A binder for this site on a DUF2958 domain-containing protein from Comamonadaceae faces a mixed chemical problem. The target's helices and loops present leucines and a phenylalanine among acidic and basic side chains, so greasy surface and charged groups lie close together.

Target sequence: MATPYSHSIAFLGSSAFSFLTDEQFDLLRANGLLARLHEERGELFDPHPVVKLYVPGSRAAWLLSSVDPRTPAIAFGLADLGFPEMGYISLDELEALRVGGEPSVRQDRGFHPAKPLSEYARDARRMGHIVT

Starting design, a 91-residue minibinder: NEEEEIERIIFSIAELLGARPTADVWEDEDGVFHIDWDIERDDDDEDDEEDREDLRILIRALKTIRRRHRFSKDDREQLKEYIEILEELAQ

All structures here, and every gain, loss or tie, are computed estimates rather than measurements. Mutations are always in the binder, and target residues are marked as such. Each design is compared with the reference, the best design so far.

## Design 1

Problem: What does E15M/R60L, in helices 1 and 2, do to the starting design?

Solution: Predicted affinity falls sharply. E15 forms a salt bridge with target R41 in the reference, and R60 forms one with target D26. Neither hydrophobic replacement can pair with a charge, but the mutant cannot be placed reliably, and the two effects cannot be separated.

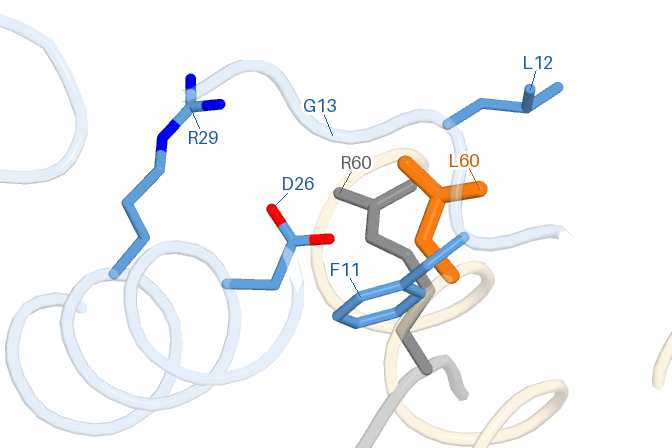
R60L near target D26 and R29, with the old side chain gray, the new one orange and target residues blue. Here and below, any dashes link polar atoms that lie close in one sampled model; the text follows the consensus of the predictions, so the two can differ.

## Design 2

Problem: How does R8N/T64N, in helices 1 and 2, compare?

Solution: Predicted affinity falls. R8 rests against target F45, whereas N8 meets target H38. T64 touches target E23 and L27, while N64 keeps only E23. A polar amide may suit that leucine poorly, though either mutation could contribute.

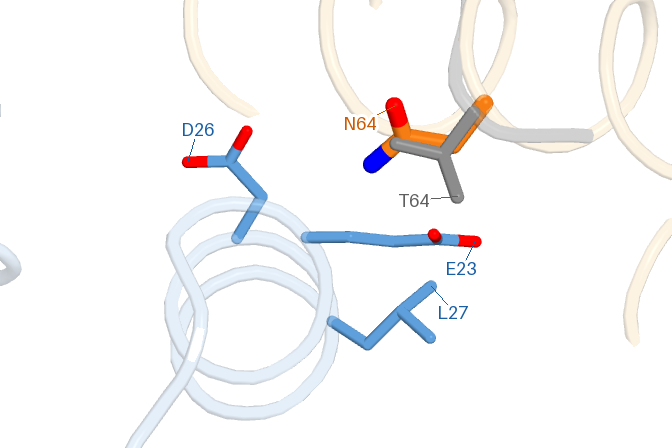
T64N with target E23, D26 and L27.

## Design 3

Problem: What happens with I57F/T64N, both in helix 2?

Solution: There is a large fall in predicted affinity. I57 nestles against target R29, A30 and L33, where a rigid ring may not fit. The mutant's placement is uncertain, however, and T64N may share the blame.

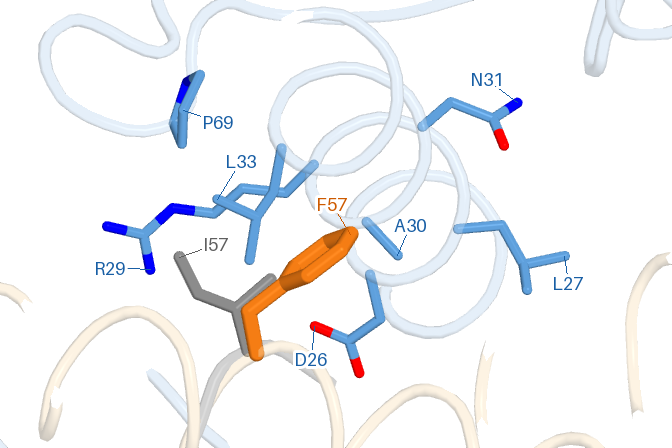
I57F laid onto the earlier design's pose, near target R29, A30 and L33.

## Design 4

Problem: What is the effect of T64A alone?

Solution: Predicted affinity rises, and this becomes the reference. Like threonine, A64 touches target E23 and L27. Alanine favors a helix and has no hydroxyl to bury beside the leucine, which may explain the gain.

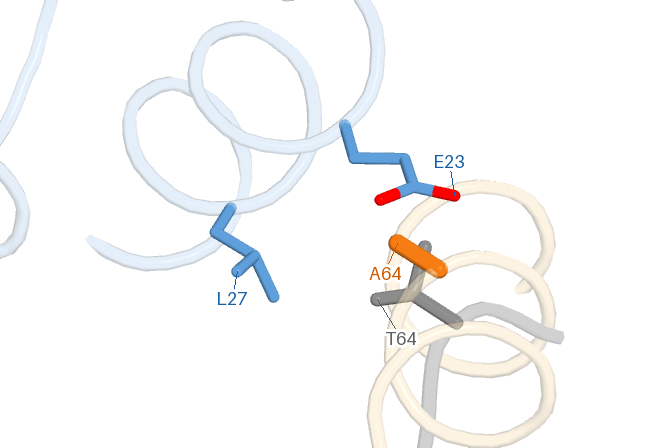
T64A with target E23 and L27.

## Design 5

Problem: How does helix 2 respond to E53P/L58M?

Solution: Predicted affinity falls steeply. In the reference, E53 pairs with target R29 and L58 leans on target L33. The mutant has no dependable pose. Proline removes the charge and tends to disrupt helices, making it a plausible but unproven cause.

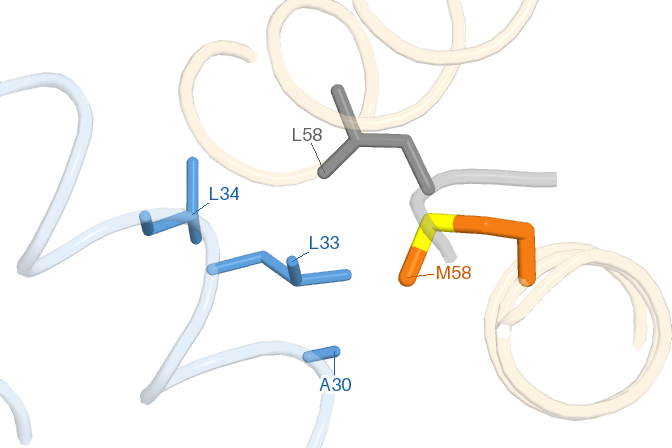
L58M with target A30, L33 and L34.

## Design 6

Problem: What follows from E50D/L58D in helix 2?

Solution: The pair brings a large fall in predicted affinity. E50 reaches target R70 in the reference, and aspartate is shorter. D58 would put a charge where leucine meets target L33, a likely penalty. Without a trustworthy pose, both explanations remain tentative.

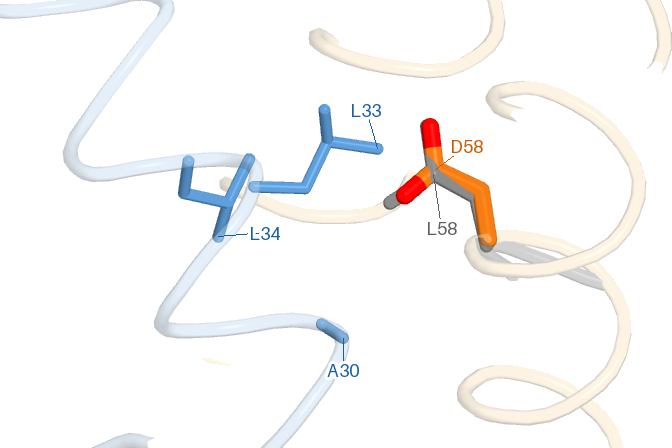
L58D laid onto the earlier design's pose, near target A30, L33 and L34.

## Design 7

Problem: How does E5I/R8Y in helix 1 fare?

Solution: Predicted affinity holds steady, so the reference stays. E5 hydrogen-bonds to target H48, including its backbone; I5 instead touches target F45. Y8 keeps arginine's contact with target F45 and adds L34 and H38. New packing may offset the lost hydrogen bonds.

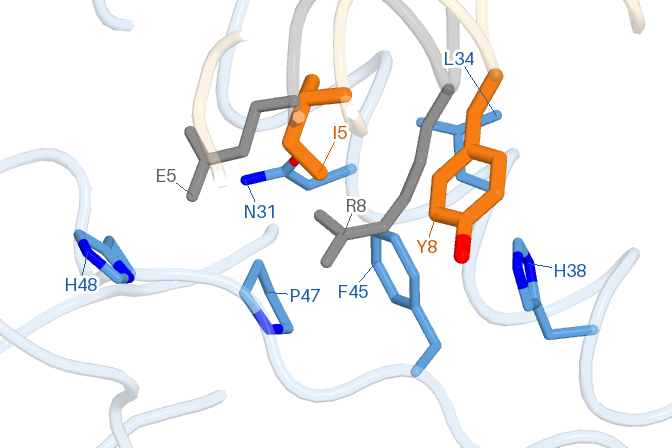
E5I/R8Y with target L34, H38, F45 and H48.

## Design 8

Problem: What does E5L/D54L, in helices 1 and 2, change?

Solution: Predicted affinity falls a long way. D54 lies against target L33 and forms a salt bridge with target R70. Leucine can supply neither that bridge nor E5's hydrogen bonds to target H48. Since design 7 tolerates losing E5, suspicion leans toward D54L, but no reliable pose emerges.

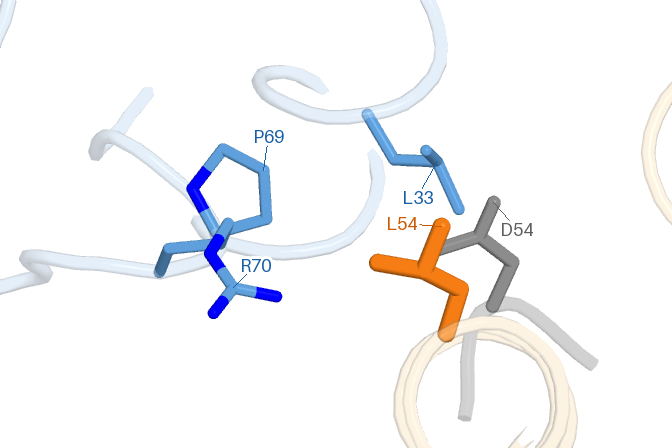
D54L with target L33, P69 and R70.

## Design 9

Problem: What comes of E3P/T22S, in helix 1 and strand 1?

Solution: Predicted affinity rises, and both mutations are carried forward. Neither position touches the target consistently, before or after, but binder E2 now meets target H48. Proline may reshape the start of helix 1, although neither mutation is tested alone.

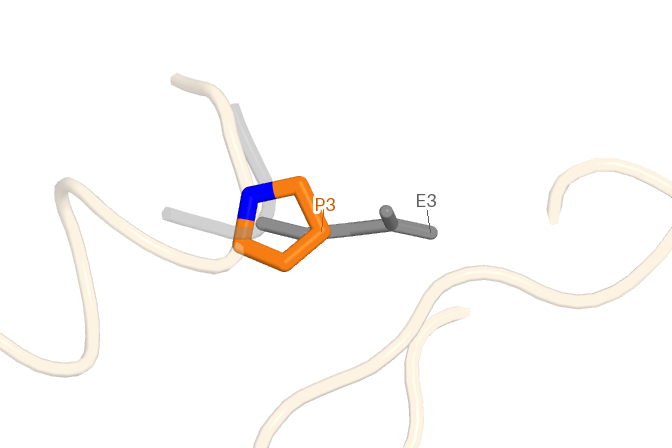
E3P, with no target residue close enough to draw.

## Design 10

Problem: How does helix 1 respond to E5S/R8N?

Solution: A fall in predicted affinity results. S5 loses glutamate's hydrogen bonds to target H48, and binder E2 also leaves that histidine. N8 gives up target F45 and only grazes L34 and H38. The short side chains seem to offer little in return.

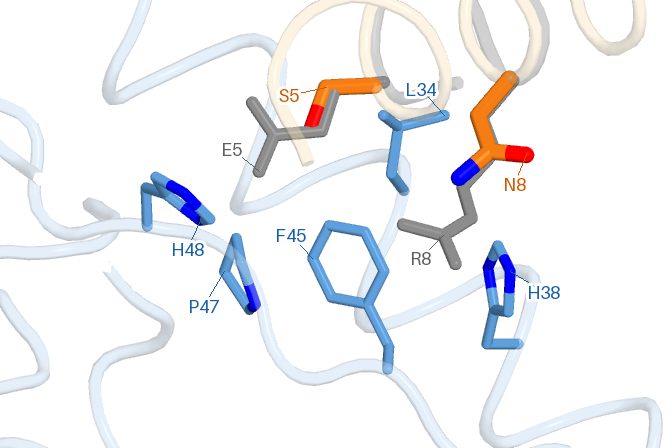
E5S/R8N with target L34, H38, F45 and H48.

## Design 11

Problem: What does R8S do by itself?

Solution: Predicted affinity is essentially unchanged, and the reference stays. Serine loses the contact with target F45 and merely brushes L34 and H38. Arginine's packing therefore looks dispensable, which points toward E5S in design 10.

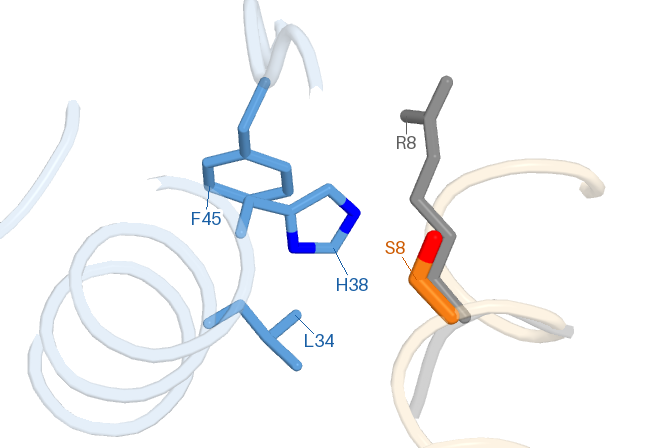
R8S with target L34, H38 and F45.

## Design 12

Problem: What is the effect of R68L/D75S, in helices 2 and 3?

Solution: Predicted affinity rises, making this the reference. R68, salt-bridged to target E23 at the start, lies against target L27 in the outgoing reference; L68 rests against target E23. Position 75 makes no lasting target contact either way, while binder E5 adds packing against target H48. These shifts do not clearly explain the gain or assign it to either mutation.

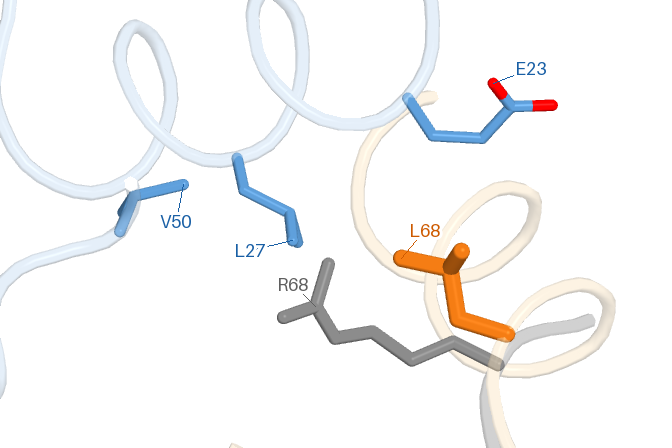
R68L with target E23 and L27.

## Design 13

Problem: How does R60N/I65H in helix 2 compare?

Solution: Predicted affinity stays level, and neither mutation is kept. N60 still touches target D26, losing both the salt bridge and arginine's unfavorable closeness to target R29. H65, like isoleucine, meets target L27. Binder E2's contact and E5's hydrogen bonds with target H48 also disappear, without evident net cost.

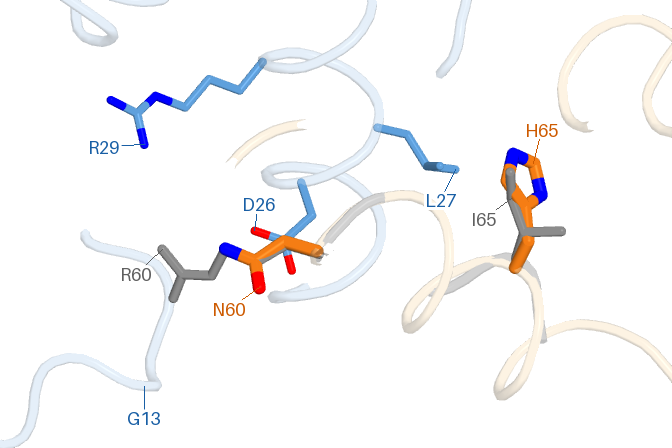
R60N/I65H with target D26, L27 and R29.

## Design 14

Problem: What happens with R60N alone?

Solution: There is no clear change in predicted affinity, so R60 stays. Asparagine keeps contact with target D26, and losing attraction to it may balance relief from repulsion by target R29. Loss of this bridge alone is thus unlikely to explain design 1.

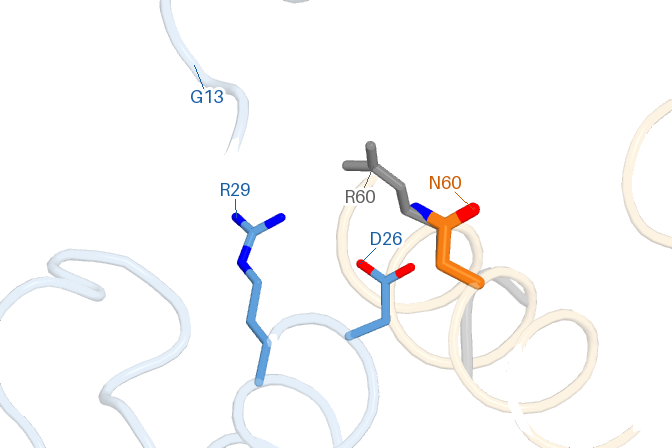
R60N with target D26 and R29.

## Design 15

Problem: What does F33V in strand 2 do?

Solution: Predicted affinity falls. Neither side chain has a persistent target contact, yet binder E2's contact and E5's hydrogen bonds with target H48 vanish. Design 13 tolerates those same losses, so the contacts are an incomplete explanation. The smaller valine may weaken the binder's own packing.

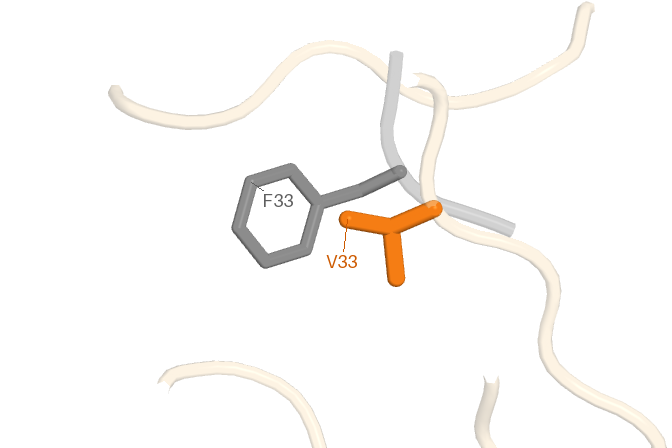
F33V, with no target residue close enough to draw.

## Design 16

Problem: How does E5R/I9F in helix 1 fare?

Solution: The pair makes predicted affinity fall. R5 touches target H48 without glutamate's hydrogen bonds, and binder E2 loses that histidine. I9 only skims target L34, whereas F9 spreads over target L27, A30 and L34. Either charge reversal or the ring's bulk could outweigh this wider contact.

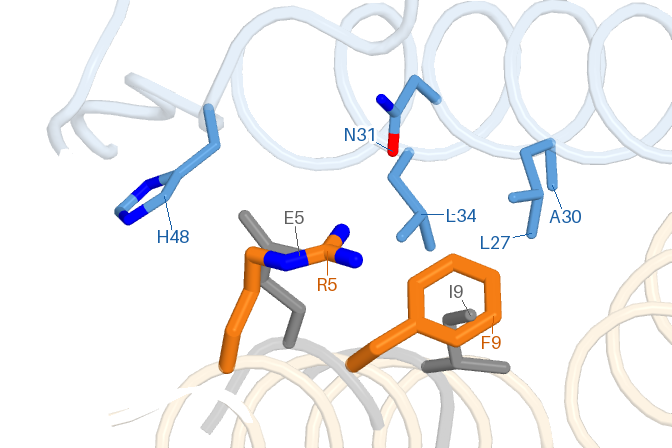
E5R/I9F near target L27, A30, L34 and H48, with the old binder laid onto the new pose.

## Design 17

Problem: What follows from S12A in helix 1?

Solution: Predicted affinity hardly moves, and the reference stays. Both side chains make only glancing contact with target L34 and L37, so the hydroxyl appears to matter little.

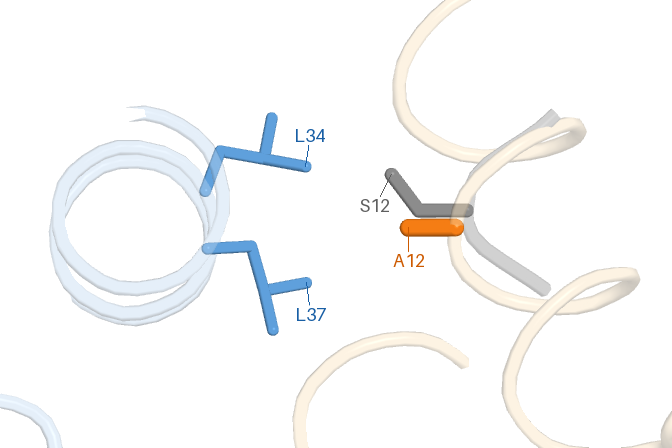
S12A with target L34 and L37.

## Design 18

Problem: How does helix 2 respond to L58F?

Solution: Predicted affinity remains about the same, so L58 stays. Leucine touches target L33, and phenylalanine adds A30, L34 and L37. This hydrophobic patch seems to have room for a ring without rewarding it.

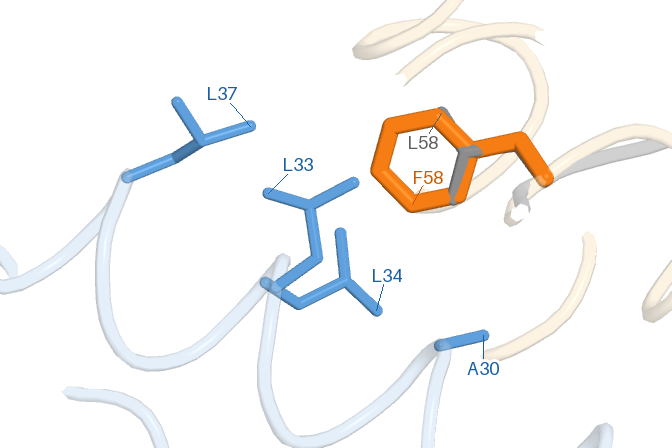
L58F with target A30, L33, L34 and L37.

## Design 19

Problem: What comes of R8N/R20I, in helix 1 and a loop?

Solution: Predicted affinity is level with the reference, which stays. N8 trades target F45 for faint contact with L34 and H38, while binder E5 gains target P47. Position 20 has no sustained target contact in either form. This tolerance of R8N suggests that its partners, T64N and E5S, drive the falls in designs 2 and 10.

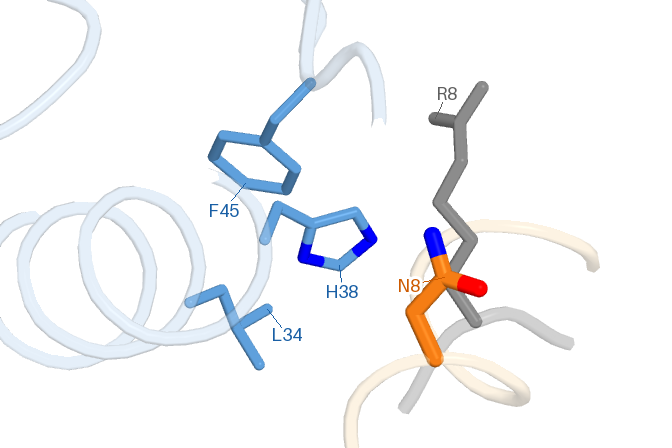
R8N with target L34, H38 and F45.

## What this target favors

The best overall is design 12, which carries E3P/T22S/T64A/R68L/D75S. Its predicted affinity is far above the starting design's, and its interface is modelled with confidence.

Final sequence: NEPEEIERIIFSIAELLGARPSADVWEDEDGVFHIDWDIERDDDDEDDEEDREDLRILIRALKAIRRLHRFSKDSREQLKEYIEILEELAQ

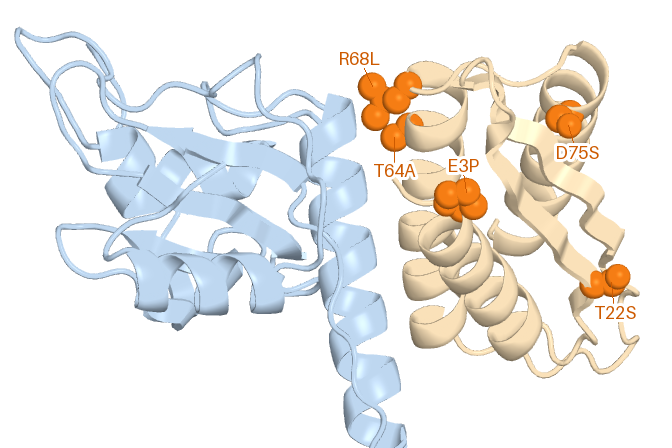
The whole final complex, with the target pale blue, the binder pale orange and side chains that differ from the start as orange spheres.

The predictions favor a hydrophobic center on binder helix 2. I57 and L58 cover target A30 and L33, with leucine or phenylalanine acceptable at 58. Beside target E23 and L27, a small nonpolar alanine is preferred at 64, and leucine at 68 belongs to an improving pair.

Around that center, the favored designs keep complementary charges: binder E15 with target R41, E53 with target R29, E50 and D54 with target R70, and R67 with target E23. None is tested alone. On helix 1, E5 hydrogen-bonds to target H48, although some designs tolerate losing those bonds. Binder positions 8, 12 and 60 accept smaller or neutral side chains.

The predictions argue against shrinking binder F33. Less certainly, because the evidence comes from paired mutations, they discourage removing the acids that face target arginines, or placing proline at 53, a ring at 57, a charge at 58 or asparagine at 64. Wider contact alone does not ensure higher predicted affinity.